User: The target is a bacterial DUF35 domain-containing protein.

Target sequence: MEKSILGYKCTKCAQVHYPNRTLCRKCGHNEFTTLPLPKSGKLLTFTHLYTLPADFEVTSIGLGIVELDGGTRITGQLEIEKPEIGMKVRGDVKMVRNDGYNNYYGMVFYRA

Starting minibinder sequence: GNNSVDYLFRELLRYNKRLIAASGSKRAERIAREAQRELMEDELLMVLNHAISVVKKGFSEEEPAKEFAANPAMERFFRELVEALRQ

Here is the predicted structure of the unmutated complex.
Amino acid sequence: MEKSILGYKCTKCAQVHYPNRTLCRKCGHNEFTTLPLPKSGKLLTFTHLYTLPADFEVTSIGLGIVELDGGTRITGQLEIEKPEIGMKVRGDVKMVRNDGYNNYYGMVFYRA
Amino acid sequence: GNNSVDYLFRELLRYNKRLIAASGSKRAERIAREAQRELMEDELLMVLNHAISVVKKGFSEEEPAKEFAANPAMERFFRELVEALRQ
């Protein structure tokens, strides 16, 4: 449970970004604080990727672009059988890759 | 942890960019660089992956075009990449 994806909030204008940036997209300021992003939102679009490295165990990966409840967009894996644009989704941060040296975590979205 | 949340997307993006470079098409490489300057990383990954899938796996061009309709730059780069990769 405890893992979260961190958003980056401009200390001048409060615009939240993901991923991190050197300069705020809205006002150009260069300082940010972090906050946990929401884990629920609305599915904006989805696709499936079929050109994967040979060491992947699957033939395709579902991806979704989600507008999280706070307004920030994030892309995550999609574990939904019949996804529909506009549907409500819930996310969980899971290990999505292990390359033998590191564990890599990402958001995985499910039907709400 | 200490791991990047977007590592998987970067790994896939890196792989697809290497396939473009290995294609032998200088035009495709130029288009991919232009796309990288204009698109978000996830958009770029989708464009490269689908263009390669069309050319290398014989997938239809029509489905990706519908998925990219919300961002005309994605559709433009996708079409240009497919053309370049087919040469």
């Amino acid at each position: 449970m405890e893992k979260s994806i961190l958003g980056y909030k401009c200390t001048k204008c409060a615009q939240v970004h993901y991923p991190n940036r050197t300069l705020c997209r809205k006002c150009g300021h260069n300082e940010f604080t972090t906050l946990p992003l929401p884990k629920s939102g609305k599915l904006l679009t989805f696709t499936h990727l079929y050109t994967l490295p040979a060491d992947f165990e699957v033939t395709s990966i579902g991806l979704g672009i989600v507008e999280l409840d706070g307004g920030t967009r994030i892309t995550g894996q999609l574990e939904i059988e019949k996804p529909e644009i506009g549907m409500k989704v819930r996310g969980d941060v899971k290990m999505v890759r292990n390359d033998g040296y590191n564990n890599y975590y990402g958001m995985v979205f499910y039907r709400a | 942890g200490n791991n990047s949340v977007d590592y998987l997307f970067r790994e896939l993006l890196r792989y697809n960019k290497r396939l473009i470079a290995a294609s032998g098409s200088k035009r495709a490489e130029r288009i991919a660089r232009e796309a990288q300057r204009e698109l978000m990383e996830d958009e770029l990954l989708m464009v490269l992956n689908h263009a390669i899938s069309v050319v290398k796996k014989g997938f239809s061009e029509e489905e990706p075009a519908k998925e990219f309709a919300a961002n005309p730059a994605m559709e433009r780069f996708f079409r240009e990449l497919v053309e370049a990769l087919r040469q």

Model: Every structure and outcome here is a computed prediction, not a laboratory measurement.

User: With this binder as the baseline, is N49Y tolerated without loss of affinity?

Model: No, predicted affinity falls sharply. Asn49, in binder helix 3, rests against target Leu49 and Thr51 and hydrogen-bonds to the backbone of Tyr50 and Thr51. The mutant cannot be placed reliably, perhaps because a bulky ring cannot reproduce the small amide's bonds.

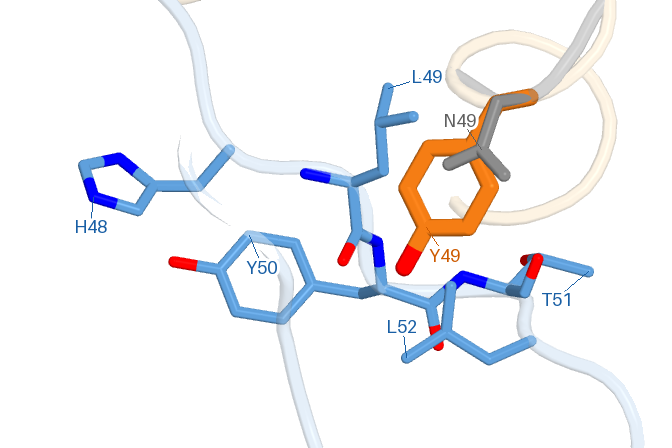
N49Y overlaid on the baseline pose, with the old side chain gray, the new one orange and target residues His48 to Leu52 blue. Here and below, any dashes link polar atoms that lie close in one sampled model; the text goes by what most predictions agree on, which may be fewer bonds.

User: N49T would impair recognition of the target. True?

Model: True, recognition is predicted to suffer, and no dependable pose emerges. Threonine is polar, but probably too short to reach the target backbone as asparagine does.

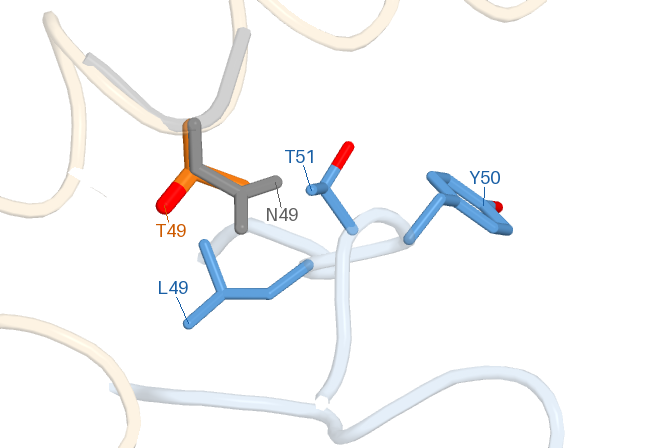
N49T overlaid on the baseline pose, beside target Leu49, Tyr50 and Thr51.

User: Is the E11R/I52V mutant predicted to bind more strongly?

Model: No, it appears comparable, so the baseline stays. In binder helix 1, Glu11 forms a salt bridge with target Arg97. Arg11 pairs with target Asp55 instead, but sits near Arg97's like charge. In helix 3, Val52 only grazes target Thr51, which Ile52 leans on. The new bridge may offset these losses.

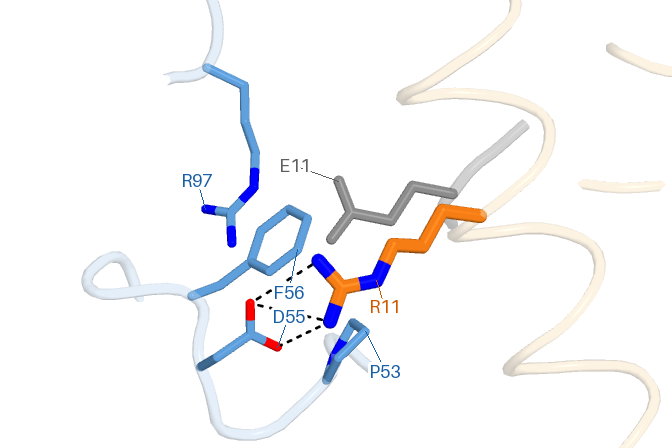
E11R near target Asp55 and Arg97.

User: Would the binder bind better or worse after V5T?

Model: Neither, predicted binding is similar, and the mutation is not kept. Val5 in helix 1 touches target Ile5, whereas Thr5 meets target Thr75 and Gly76 in a shifted pose. Binder Asn3 gains hydrogen bonds to the target backbone, while binder Asp42 loses its bond to Thr75.

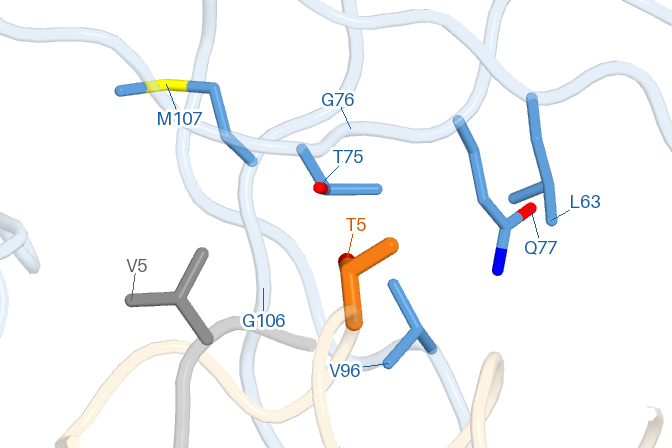
V5T near target Thr75 and Gly76, with the old binder overlaid on the new pose.

User: Does N49L compromise recognition of the target?

Model: Yes, modelled recognition is poorer, and the pose is uncertain. Leucine is close to asparagine in size, but its side chain cannot hydrogen-bond to target Tyr50 and Thr51, suggesting that filling the space is not enough.

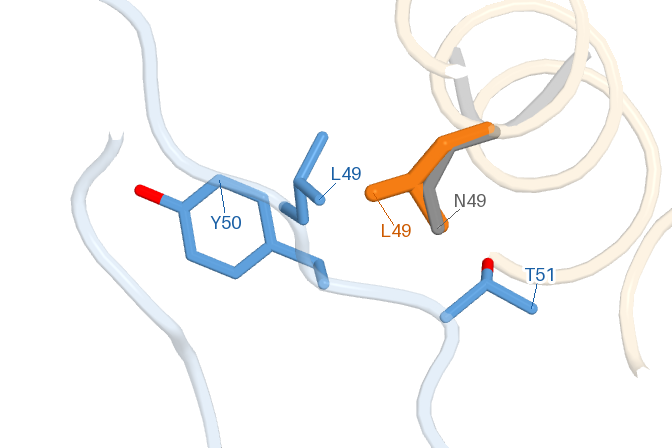
N49L overlaid on the baseline pose, beside target Leu49, Tyr50 and Thr51.

User: Where does H50I land relative to the baseline?

Model: On par in the predictions, so His50 stays. This helix 3 residue hydrogen-bonds to target Thr47. Isoleucine nestles against the same threonine, apparently an even trade.

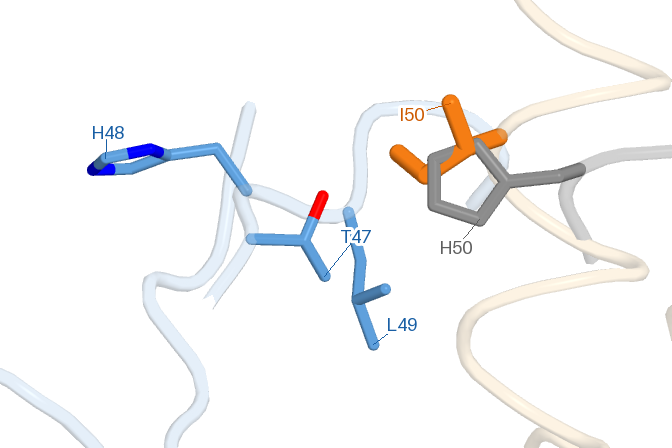
H50I beside target Thr47, His48 and Leu49.

User: Is Y15L tolerated without loss of affinity?

Model: No, a large loss is predicted. Tyr15 in helix 1 lies against target Thr51, Leu52 and Pro53, and the mutant has no trustworthy pose. Aromatic rings stack well on proline, so this loop may need a broad, flat partner.

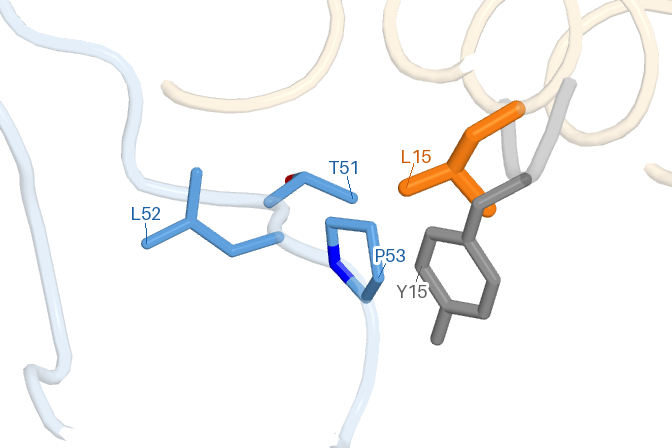
Y15L beside target Thr51, Leu52 and Pro53.

User: V5S would impair recognition. True?

Model: Not true; predicted recognition improves, and this becomes the baseline. Ser5 trades valine's contact with target Ile5 for a hydrogen bond to the backbone of target Met107. Binder Asn3 gains the same contacts as in V5T, so serine's own bond or smaller size more likely explains the difference.

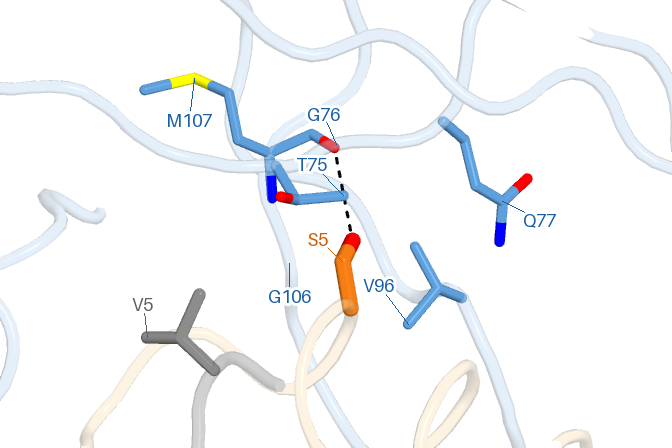
V5S near target Gly106 and Met107, with the old binder overlaid on the new pose.

User: Is L45P/F59P predicted to bind more strongly?

Model: No, it appears to bind far more weakly. Binder Leu45 in helix 3 and Phe59 in a loop contact target Leu49 and Tyr50, respectively. In the mutant's altered pose, Pro45 meets target Ile65 and Pro59 has no lasting partner. Proline may distort the helix, but neither mutation is tested alone.

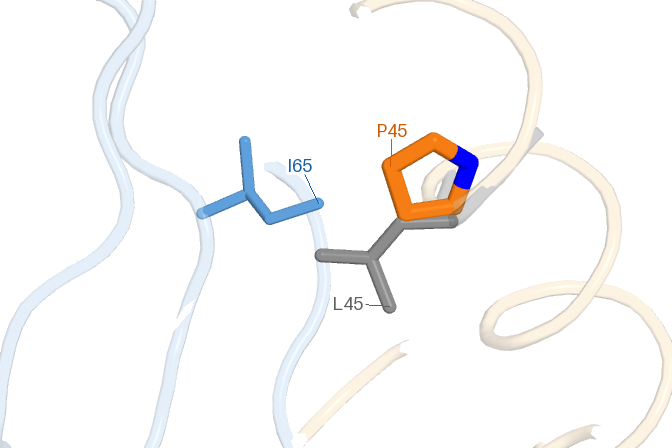
L45P near target Ile65, with the old binder overlaid on the new pose.

User: Would binding be better or worse after K66M/E67G?

Model: Better, by prediction, and both helix 4 mutations join the baseline. Lys66 has no stable contact, and Glu67 only brushes target Thr47. Afterwards, Met66 grazes target Phe46 and Gly67 forms a backbone-to-backbone hydrogen bond with it, perhaps because losing a side chain allows a closer approach. Elsewhere, binder Ser5 exchanges its bond to target Met107 for a backbone pairing with target Tyr105.

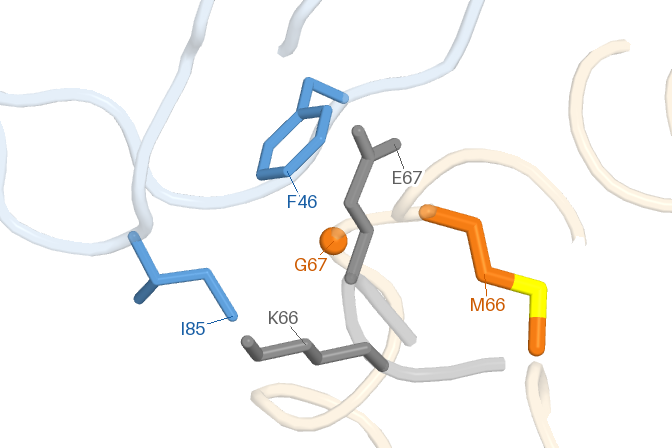
K66M/E67G near target Phe46 and Ile85, with the old binder overlaid on the new pose.

User: Does H50A/S53D compromise recognition?

Model: Yes, severely, in the prediction. In helix 3, His50 and Ser53 hydrogen-bond to target Thr47 and Thr51, respectively. Neither replacement holds a contact, and the pose changes. Alanine's side chain cannot make such bonds, and aspartate's charge may be costly to bury, but their effects cannot be separated.

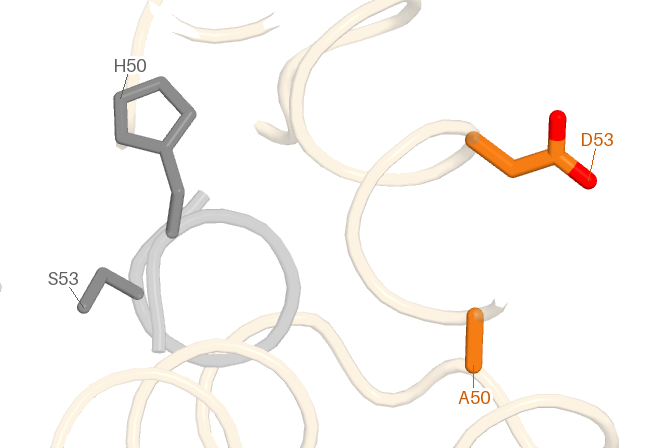
H50A/S53D, with the old binder overlaid on the new pose and no target residue close enough to draw.

User: Where does N49F land relative to the baseline?

Model: Far below it in predicted binding. Phe49 reaches target Leu49 and Leu63 but gives up asparagine's bonds to the target backbone, and binder Ser53 and Gly67 lose hydrogen bonds too. New salt bridges from binder Asp42 and Glu43 to target Arg73 apparently cannot compensate.

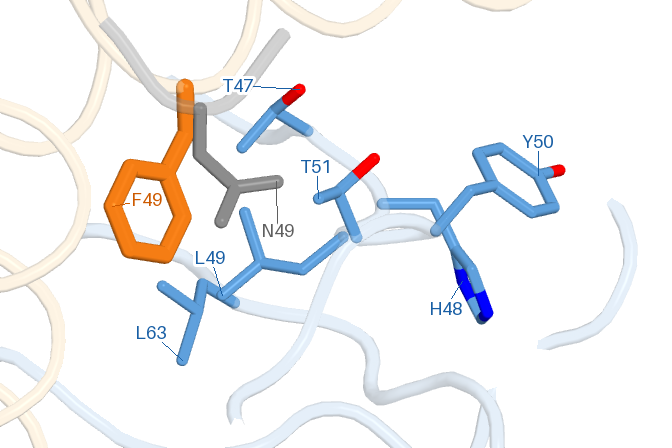
N49F among target Leu49, Tyr50, Thr51 and Leu63.

User: Is N16A/M66K tolerated without loss of affinity?

Model: Yes, predicted affinity is about unchanged, and the baseline stays. Ala16 drops Asn16's faint contact with target Thr51, while Lys66, like methionine, skims target Phe46. Restoring lysine at no apparent cost suggests that Gly67 drives the K66M/E67G gain, though N16A clouds the comparison.

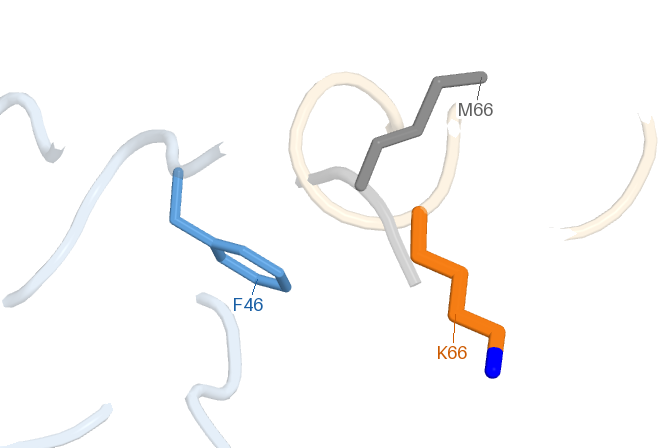
M66K beside target Phe46.

User: S4F would impair recognition. True?

Model: True, predicted recognition is greatly impaired. Ser4 in helix 1 lightly touches target Tyr104 and Tyr105. Phe4 presses against target Val96, Arg97 and Tyr104 and takes over binder Ser5's backbone bond with Tyr105. Binder Leu45 and Phe68 lose contacts, so the ring may unseat other parts of the interface.

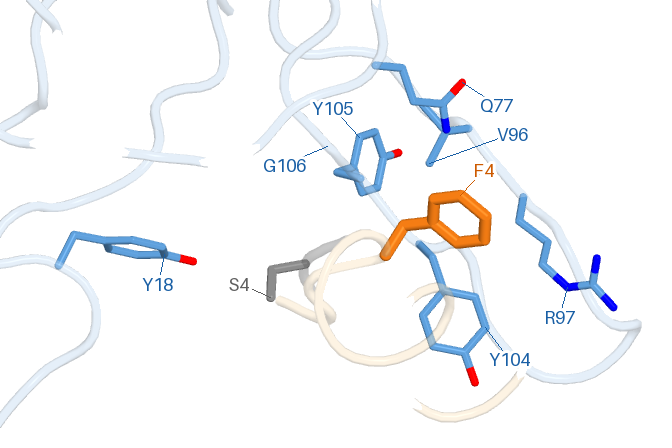
S4F among target Val96, Arg97, Tyr104 and Tyr105.

User: Is S4A/Y15Q predicted to bind more strongly?

Model: No, it appears much weaker. Ala4 sits closer than serine to target Tyr104 and Tyr105, again taking Ser5's backbone bond. Gln15 keeps only a trace of tyrosine's packing on target Thr51 and Pro53. Losing the ring is a plausible cause, given Y15L, but S4A may contribute.

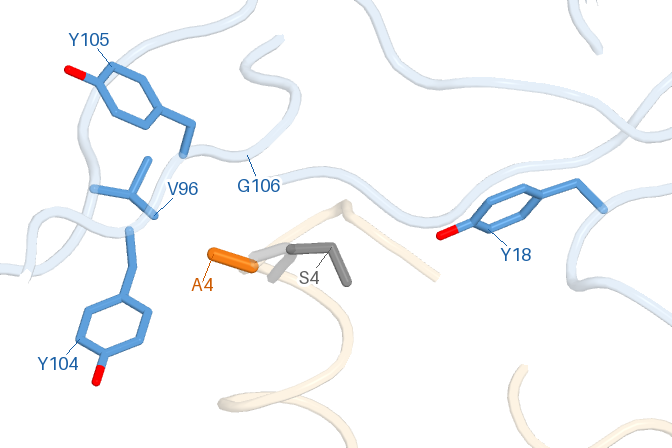
S4A beside target Tyr104 and Tyr105.

User: Would binding be better or worse after S4W?

Model: Much worse, according to the prediction. Unlike serine, Trp4 lies against target Gln77, Val96 and Gly106, but binder Ser5, Leu45 and Phe68 lose the same contacts as in S4F. Bulk here seems to cost more than it adds.

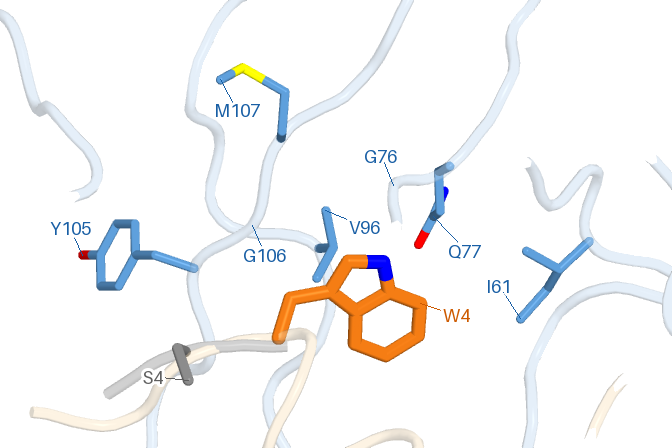
S4W among target Gln77, Val96 and Gly106.

User: Does F59I compromise recognition?

Model: No, predicted recognition improves, making this the baseline. Both side chains reach from the binder loop to target Tyr50, so that contact alone does not explain the gain. The smaller isoleucine may let the binder settle, as its Leu45 and Met46 gain contacts with target Leu49 and Phe46, respectively.

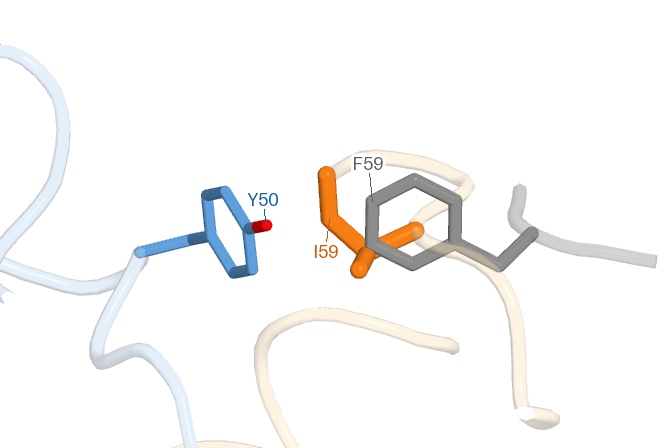
F59I beside target Tyr50, with the old binder overlaid on the new pose.

User: Where does M46A land relative to the baseline?

Model: Far below it, as modelled. Met46 in helix 3 spreads across target Phe46, Thr47, Leu63, Gly64 and Ile65, whereas alanine reaches only Thr47. This largely hydrophobic strand surface probably needs a longer nonpolar side chain to cover it.

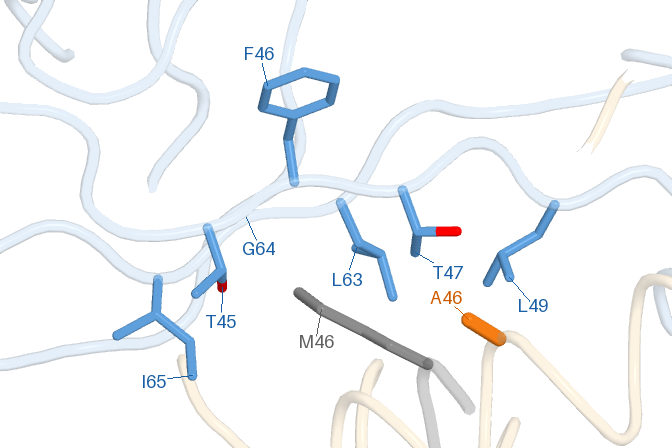
M46A among target Phe46, Thr47, Leu63, Gly64 and Ile65.

User: Which design is best overall, and what does this target want from a binder?

Model: The V5S/F59I/K66M/E67G mutant ranks highest, with a confidently modelled interface and far better predicted binding than the start.

Final sequence: GNNSSDYLFRELLRYNKRLIAASGSKRAERIAREAQRELMEDELLMVLNHAISVVKKGISEEEPAMGFAANPAMERFFRELVEALRQ

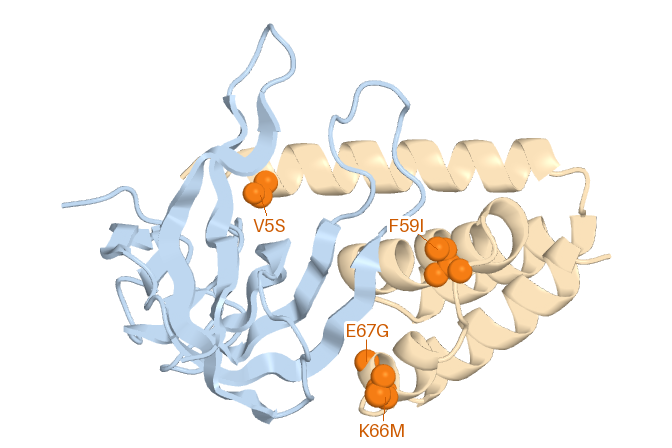
The final complex, with the target pale blue, the binder pale orange and side chains that differ from the start as orange spheres.

The predictions favor a binder that grips the target's Tyr50 to Pro53 loop, using a compact amide at Asn49 to bond its backbone and an aromatic ring at Tyr15 to cover it. The hydroxyl of binder Ser53 probably helps, and isoleucine suits binder position 59 better than phenylalanine. Over the target's strands, they favor nonpolar packing from the binder's long Met46, accompanied by Phe9 and Leu45. Small binder residues are preferred where the backbones meet: serine at 4 and 5, and probably glycine at 67.

Binder position 50 accepts histidine or isoleucine, and positions 11, 16, 52 and 66 appear forgiving in the pairs tried. The predictions disfavor replacing Asn49, trimming Tyr15 or Met46 and adding bulk at position 4, as well as the paired prolines at 45 and 59 and the H50A/S53D combination.